A phenylalanine on the target's first helix, its ring lying against several binder side chains at once, was the landmark of this site. The target was a co-chaperone DjlA N-terminal domain-containing protein from a BD1-7 clade bacterium, and the starting design was a helical minibinder of 94 residues. Every structure described here was computed, and every effect on binding was judged from those models, not measured.

Target sequence: MIKAIQQFFEQSLTSTSPHSEDELNLATAALLVEVMVADDHGGELERAQLIKLLEKEFAVDVDHVEELLTHAEASVKESNDLYQFTRQINDNFQYPEKTHLIEALWRIAYADGRLDKYEEYTIRKISELLYVHHNDFIKAKITARSSND

Starting design: SEEELKRRLRELVEELFRKLPGLSERQKREVRRALERYLEVRTSAGRREVIEQLRRVLGLPEQPVRNFLRGFNFFKVMMARKAREEARARRRAQ

In silico complex, binder last:
């Protein structure tokens, strides 16, 4: 863990890839929204959990998280193509951040204690587009189910 | 606990200083202060202040500093999750 952490920070400090933090945050939020709305059971509870998740775990500023989520919801409605979002994640996230995102997607899917088949399909599709290994996809699912107590 | 998480994050920061040569003791103090503020701050304005302080102290463009802070937050989240998982494992083993 310490060696992986050191490598992670060294790569972060040497990155020269230009990107908008707003575009990365939008992509992150949009992927979470894709799962939240997948079964038509997204409600105020799931939305509140998404806001908390974005602020606490993806470092989205508390004073901007509602606006970000509103934009993400609009973007998801306007597009059927996950690629625009997963491309931003692939360009900017290191692998451990990707597996953390997959776990977050599972946590949203388990939020009401039920897992719909379409939610599972959506998370699998996102995981494949992010090049997350099957073992880590499954581990993220198991971890998310356990942590939604 | 929050205090234990902060202690572990300070240990992480000290290990990073060992791997990032060329920082003066003054620069290290300023980075520690900035990161401690980052843990408390939640607003856009507060986070911009931390970014600017780190950018000035480290002599880096804004983007590497933002990447570093995203990484710092990510490891904060992972350490908190690991501590929660360890606590659950201890309860189940009782």

That phenylalanine was target Phe9, flanked by Ile5 and Leu13. Elsewhere the binder met the target's Ala59–Asp63 loop and a helix bearing Pro96, Glu97 and His100. Replacements were always in the binder, and each variant was built on and compared with the incumbent, the best design up to that point.

The first variant was Arg47→Tyr, in binder helix 3. The arginine had formed a salt bridge with target Asp61 and hydrogen-bonded to the backbone of target Ala59 and Val60. The predicted effect on the binder's hold was a large loosening, and the complex could not be modelled reliably. Tyrosine has neither the charge nor the array of hydrogen-bond donors that this acidic loop probably required.

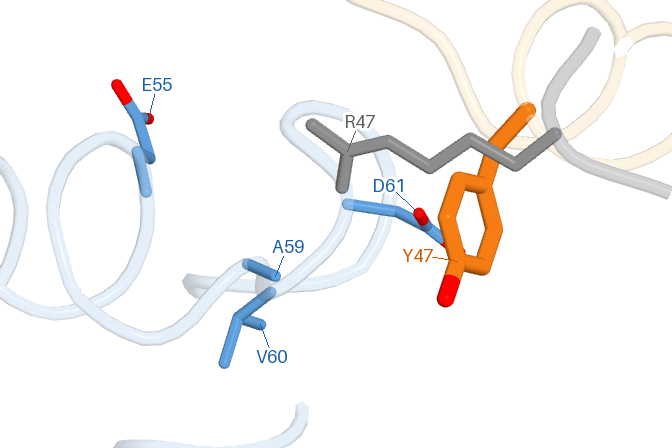
Arg47→Tyr beside target Ala59, Val60 and Asp61, with the old side chain gray, the new one orange and target residues blue. The close-ups each come from a single predicted structure, whose polar contacts are dashed; the discussion ignores those that don't recur across predictions.

Arg66→Tyr, Phe68→Tyr and Phe75→Tyr came together in helix 4. Arg66 had paired with target Glu21, Phe68 had rested on target Phe9 and Leu13, and Phe75 on target Ile5, Phe8 and Phe9. Incorporating the tyrosines was predicted to reduce affinity sharply. No dependable arrangement emerged. Hydroxyls pushed into a nonpolar patch may have been costly, though the lost charge could also have mattered.

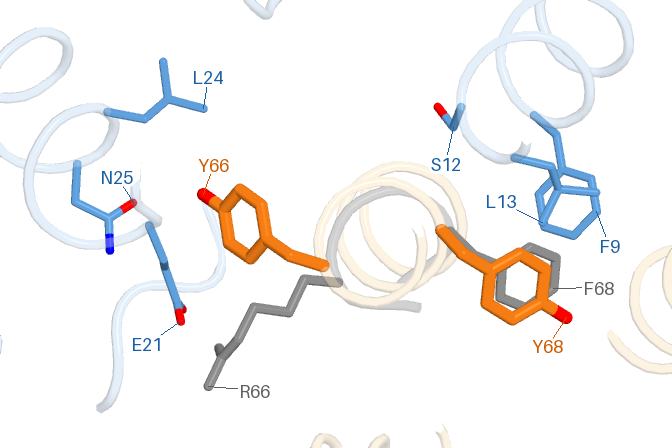
Phe68→Tyr and Arg66→Tyr near target Phe9, Leu13 and Glu21.

Arg66→Gly and Arg88→Lys altered helix 4 residues that formed salt bridges with target Glu21 and Asp149, respectively. The pair was predicted to be unfavorable for binding. Neither new residue kept a lasting contact. Binder Arg47 picked up Glu21 but lost its hydrogen bond to target Ala59, and binder Gln63 left target His19. The missing salt bridges, or glycine's tendency to weaken a helix, could account for the decline.

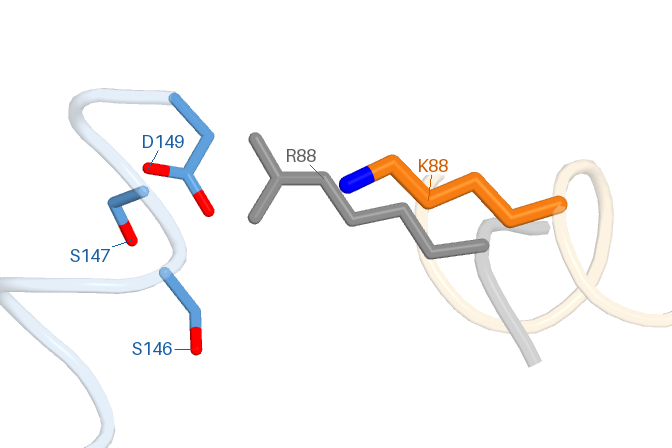
Arg88→Lys near target Ser147 and Asp149.

The next variant combined Arg42→Ala, in a loop, with Pro64→Asn and Phe68→Ile in helix 4. Arg42 had paired with target Glu55, sat near the like-charged Lys56 and hydrogen-bonded backbone to backbone with Val62. Pro64 had touched target Leu13, and Phe68 both Leu13 and Phe9. With these swapped in, the design was modelled as a stronger binder and became the incumbent. Ala42 kept the Val62 contacts, Asn64 hydrogen-bonded to the backbone of target Ser12 and Ser15, and Ile68 stayed on Leu13. Relief of charge repulsion and the new hydrogen bonds were both plausible causes, but no replacement was isolated.

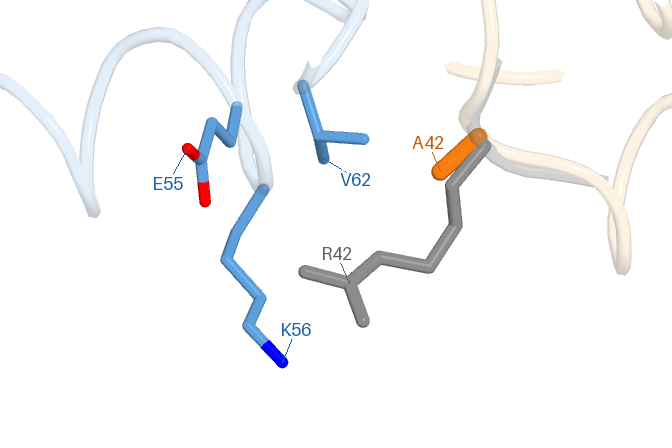
Arg42→Ala beside target Glu55, Lys56 and Val62.

Asn73→His changed a helix 4 residue that had leaned on target Ala59. The predicted hold was tighter, and the histidine was carried forward. It retained Ala59, lay against target Glu57 and hydrogen-bonded to the backbone of target Lys56. The ring apparently offered both more contact surface and a donor able to reach that backbone.

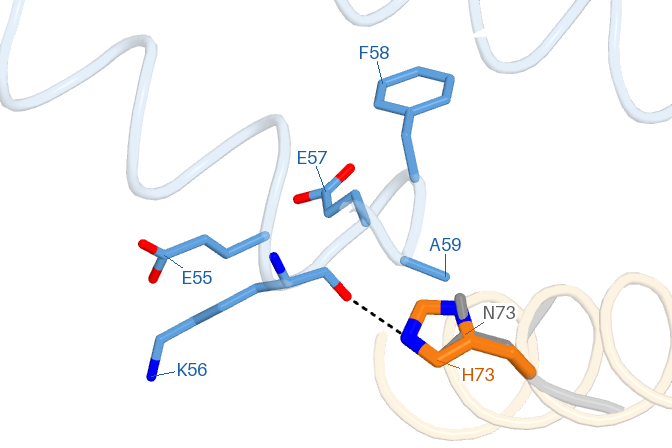
Asn73→His beside target Lys56, Glu57 and Ala59.

Gln63→Glu, Arg66→Gln and Lys82→Ala all fell in helix 4. In the incumbent, Gln63 only grazed target Ser17 and His19, Arg66 target Glu21, and Lys82 target Met1. Incorporating them was expected to cut affinity greatly. Glu63 and Gln66 remained marginal and Ala82 had no steady partner, while binder Leu12 and Glu15 came off target Ile5. Such faint original contacts explained little, although each replacement made the binder less positive against a rather acidic target.

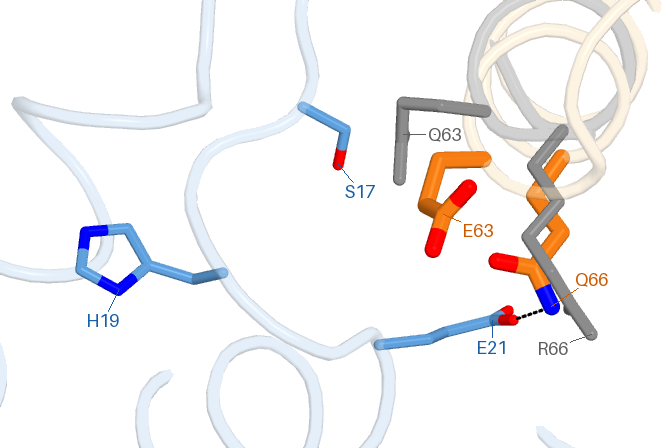
Gln63→Glu and Arg66→Gln near target Ser17, His19 and Glu21.

Lys19→Ala in helix 1 was paired with Arg70→Asn in helix 4. Lys19 had touched target Gln6 and Leu13 and formed a salt bridge with Glu10. Arg70 had paired with target Glu97 and hydrogen-bonded to the backbone of Asn92. The combination was computed to be highly unfavorable for binding, and the binder's placement became uncertain. Short, neutral side chains presumably could not reach or complement those acids.

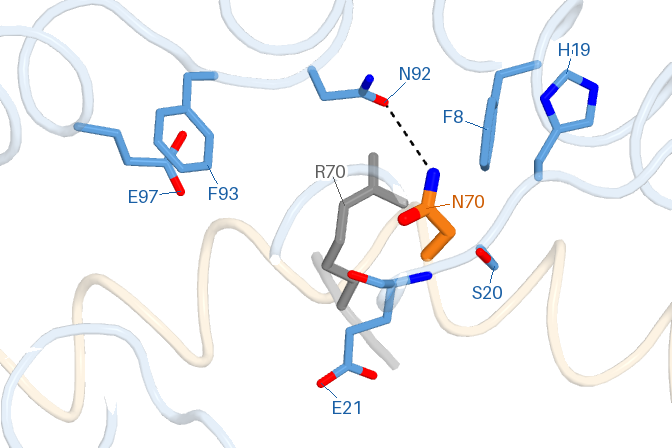
Arg70→Asn near target Asn92, Phe93 and Glu97.

Ala42→Lys and Phe74→His followed. Ala42 had held target Val62, while the ring of Phe74, in helix 4, had nestled among target Pro96, Glu97 and His100. Swapping these in gave a much weaker predicted binder, with no trustworthy model of the complex. Lysine may have revived the repulsion from target Lys56, and the smaller, more polar histidine may have filled the phenylalanine's place poorly.

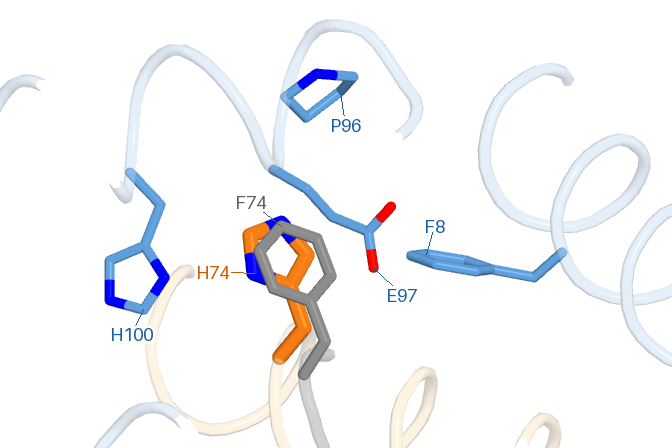
Phe74→His among target Phe8, Pro96, Glu97 and His100.

Leu20→Thr, Ala42→Tyr and His73→Arg touched separate parts of the interface. Leu20, in a loop, had covered target Leu13, Ala42 had met target Val62, and His73 had engaged target Lys56, Glu57 and Ala59. The modelled hold was far looser. Tyr42 preserved the Val62 contacts, but Thr20 lost Leu13, Arg73 kept only Ala59, and binder Leu16 left target Phe9. The losses suggested that positions 20 and 73 were the likelier sources of trouble.

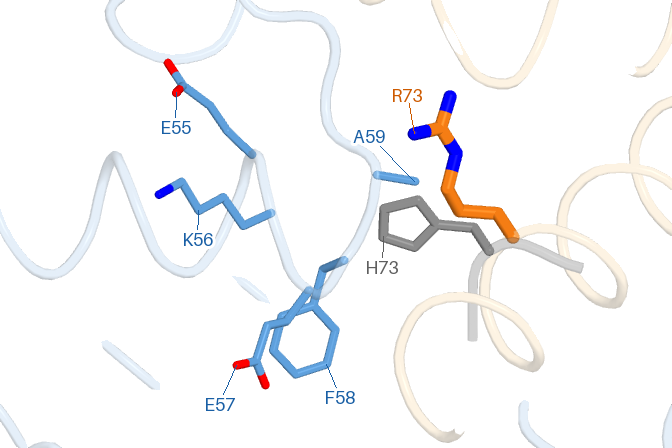
His73→Arg beside target Lys56, Glu57 and Ala59.

Gln63→Asn, Phe74→Thr and Met78→His were tried together in helix 4. Gln63 had skimmed target Ser17 and His19, Phe74 had sat among target Pro96, Glu97 and His100, and Met78 had also lain on His100. Incorporating them was predicted to lower affinity steeply, and no convincing binding mode was found. Stripping nonpolar bulk from around His100 was a likely cause.

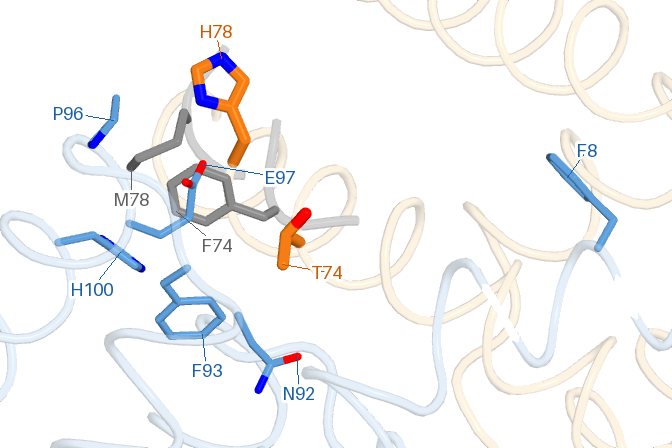
Phe74→Thr and Met78→His near target Pro96, Glu97 and His100.

Another variant carried Leu12→Glu, Arg47→Asn and Asn64→Gln. Leu12, in helix 1, had rested on target Ile5 and Phe9. Arg47 had bound target Asp61 and the Ala59 backbone, and Asn64 now hydrogen-bonded to the backbone of target Ser12 and Leu13. The set was predicted to be very unfavorable for binding. Glu12 retained only Phe9, Asn47 made just a hydrogen bond to Asp61, and the longer Gln64 shifted to the target Ser15 backbone. A charge on the nonpolar patch and the lost salt bridge could each have contributed.

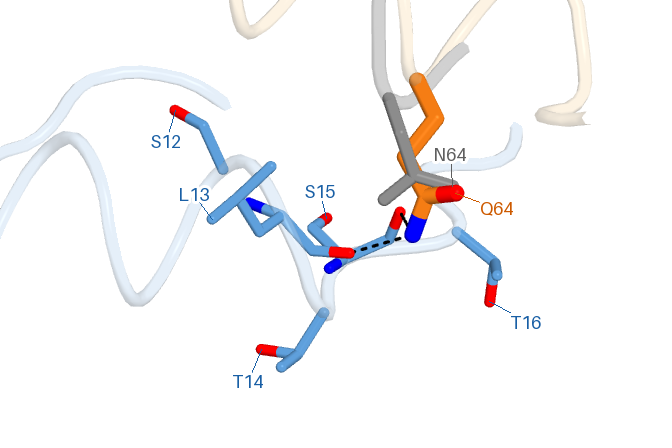
Asn64→Gln beside target Ser12, Leu13 and Ser15.

Arg47→Gln, Gln63→Ala and Asn64→Ser revisited the residue bound to target Asp61 and Ala59, the one brushing target Ser17 and His19, and the one bonded to target Ser12 and Leu13. With these swapped in, the design was expected to be a far weaker binder, and its position on the target was unresolved. The result fitted a need for arginine at 47, though serine may also have been too short at 64.

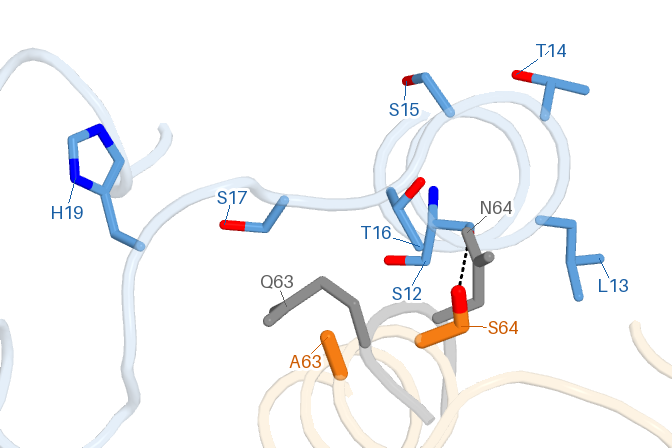
Asn64→Ser and Gln63→Ala near target Ser12, Leu13, Ser17 and His19.

Lys19→Gln, on its own, replaced the lysine that touched target Gln6 and Leu13 and paired with Glu10. The predicted hold was neither tighter nor looser, and the incumbent stayed. Gln19 hydrogen-bonded to the backbone of target Gln6 and Glu10 and lay against Phe9 and Glu10, which seemingly offset the salt bridge. Since this charge was dispensable, suspicion for the earlier Lys19→Ala and Arg70→Asn result moved toward Arg70, although alanine was never tested alone.

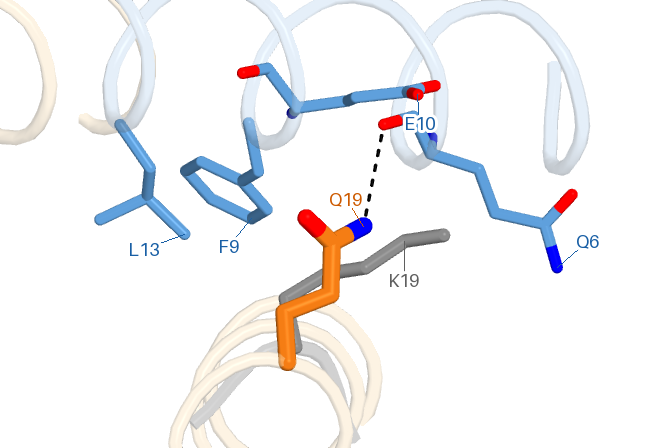
Lys19→Gln beside target Gln6, Phe9, Glu10 and Leu13.

Leu12→Val and Glu15→Ile lay a turn apart in helix 1. Leu12 had contacted target Ile5 and Phe9, while Glu15 had touched Ile5 and hydrogen-bonded to target Gln6. Incorporating both was predicted to boost affinity, and this variant became the incumbent. Val12 kept the leucine's partners, and Ile15 spread across target Ile2, Ile5 and Gln6. Extending the nonpolar surface probably outweighed the lost hydrogen bond, but the credit could not be divided.

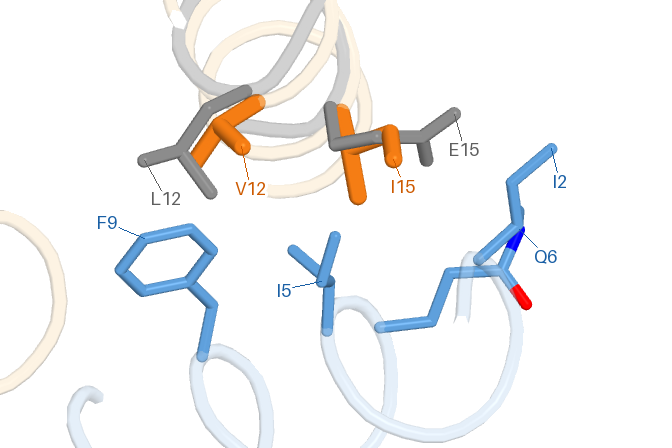
Glu15→Ile and Leu12→Val against target Ile2, Ile5, Gln6 and Phe9.

Val57→Ile in helix 3 was joined by Phe74→Leu and Val77→Arg in helix 4. Binder Val57 had made no lasting target contact, Phe74 had lain against target Pro96, Glu97 and His100, and Val77 against target Glu57. The trio was computed to be strongly unfavorable for binding, and the models gave no reliable complex. Losing the flat ring at 74 or adding bulk at 77 could have been responsible.

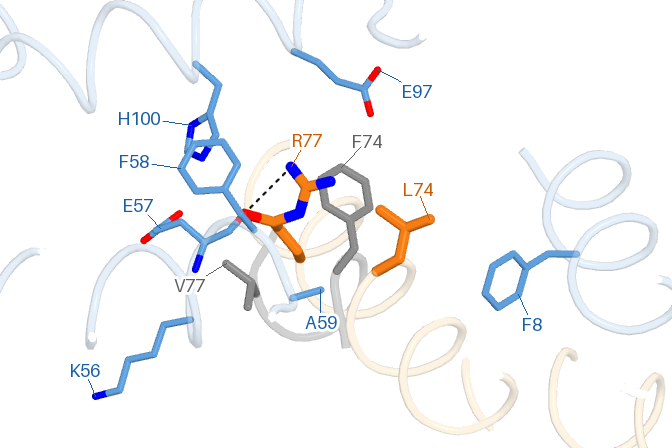
Val77→Arg and Phe74→Leu near target Glu57, Glu97 and His100.

Val77→Arg was then tested alone, again replacing the valine against target Glu57. Swapping it in produced a much weaker predicted binder. Despite its complementary charge, the arginine only brushed target Lys56 and Glu57. It may have been too long for the spot or repelled by Lys56. This replacement could have sufficed to spoil the previous variant, leaving the effect of Phe74→Leu unknown.

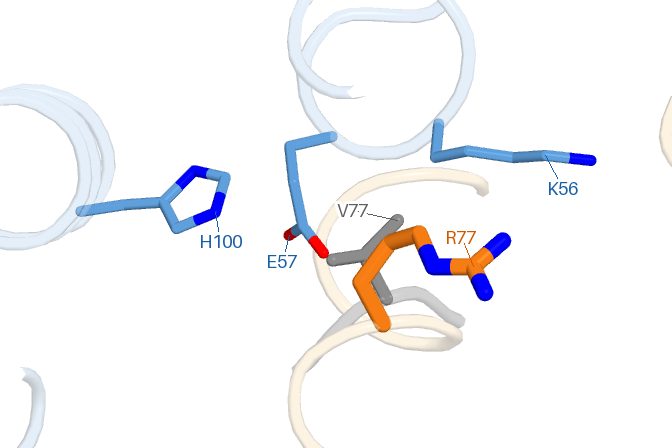
Arg77 from the Val77→Arg replacement near target Lys56, Glu57 and His100.

Arg18→Gln and Arg92→His altered a helix 1 residue that grazed target Gln6 and a helix 4 residue with no steady partner. The predicted hold was about the same, and neither replacement was kept. Gln18 still skimmed Gln6 and His92 stayed clear, as might be expected outside the main interface.

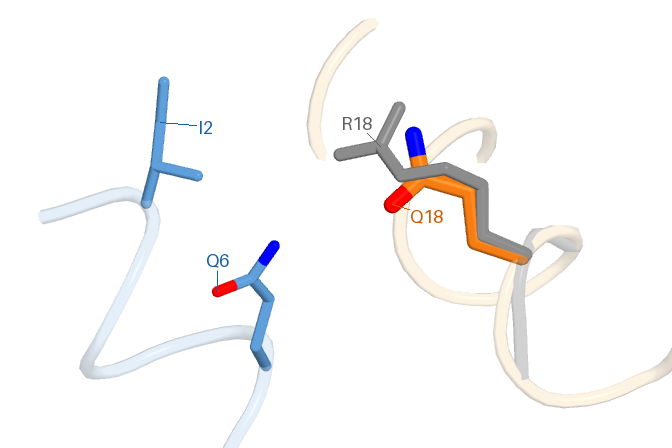
Arg18→Gln near target Ile2 and Gln6.

The best design overall carried Leu12→Val, Glu15→Ile, Arg42→Ala, Pro64→Asn, Phe68→Ile and Asn73→His. It was predicted to bind far better than the start, with a confidently modelled interface.

Final design: SEEELKRRLREVVEILFRKLPGLSERQKREVRRALERYLEVATSAGRREVIEQLRRVLGLPEQNVRNILRGFHFFKVMMARKAREEARARRRAQ

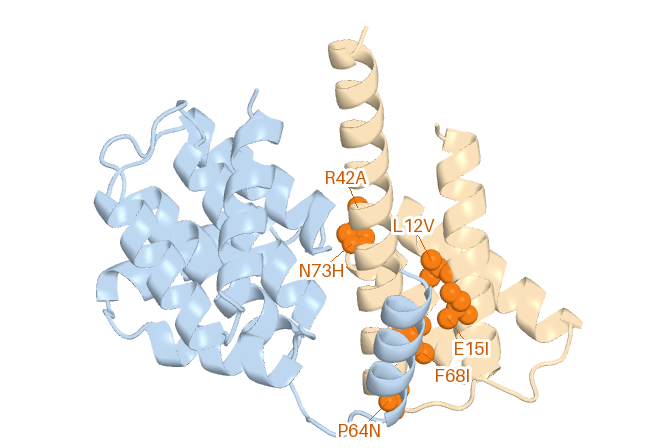
The final complex, with the target pale blue, the binder pale orange and side chains that differ from the start as orange spheres.

The predictions favored nonpolar cover for target Ile2, Ile5, Phe8, Phe9 and Leu13, supplied by binder Val12, Ile15, Leu16, Leu20, Ile68 and Phe75, with Phe74 and Met78 against target His100. Around these they favored polar groups that reached the target's backbone: Arg47 at Ala59, His73 at Lys56, Asn64 at Ser12 and Leu13, and Arg70 at Asn92. The arginines also paired with target Asp61 and Glu97, respectively. Position 42 bound target Val62 largely through its backbone, so alanine was enough, and position 19 accepted lysine or glutamine. Single replacements gave the firmest guidance, favoring arginine over tyrosine at 47, histidine over asparagine at 73, and compact valine over arginine at 77. Less certainly, because the evidence came from combined replacements, the predictions argued against polar groups on the nonpolar patch, giving up Phe74 or Arg70, and broadly stripping positive charge from helix 4.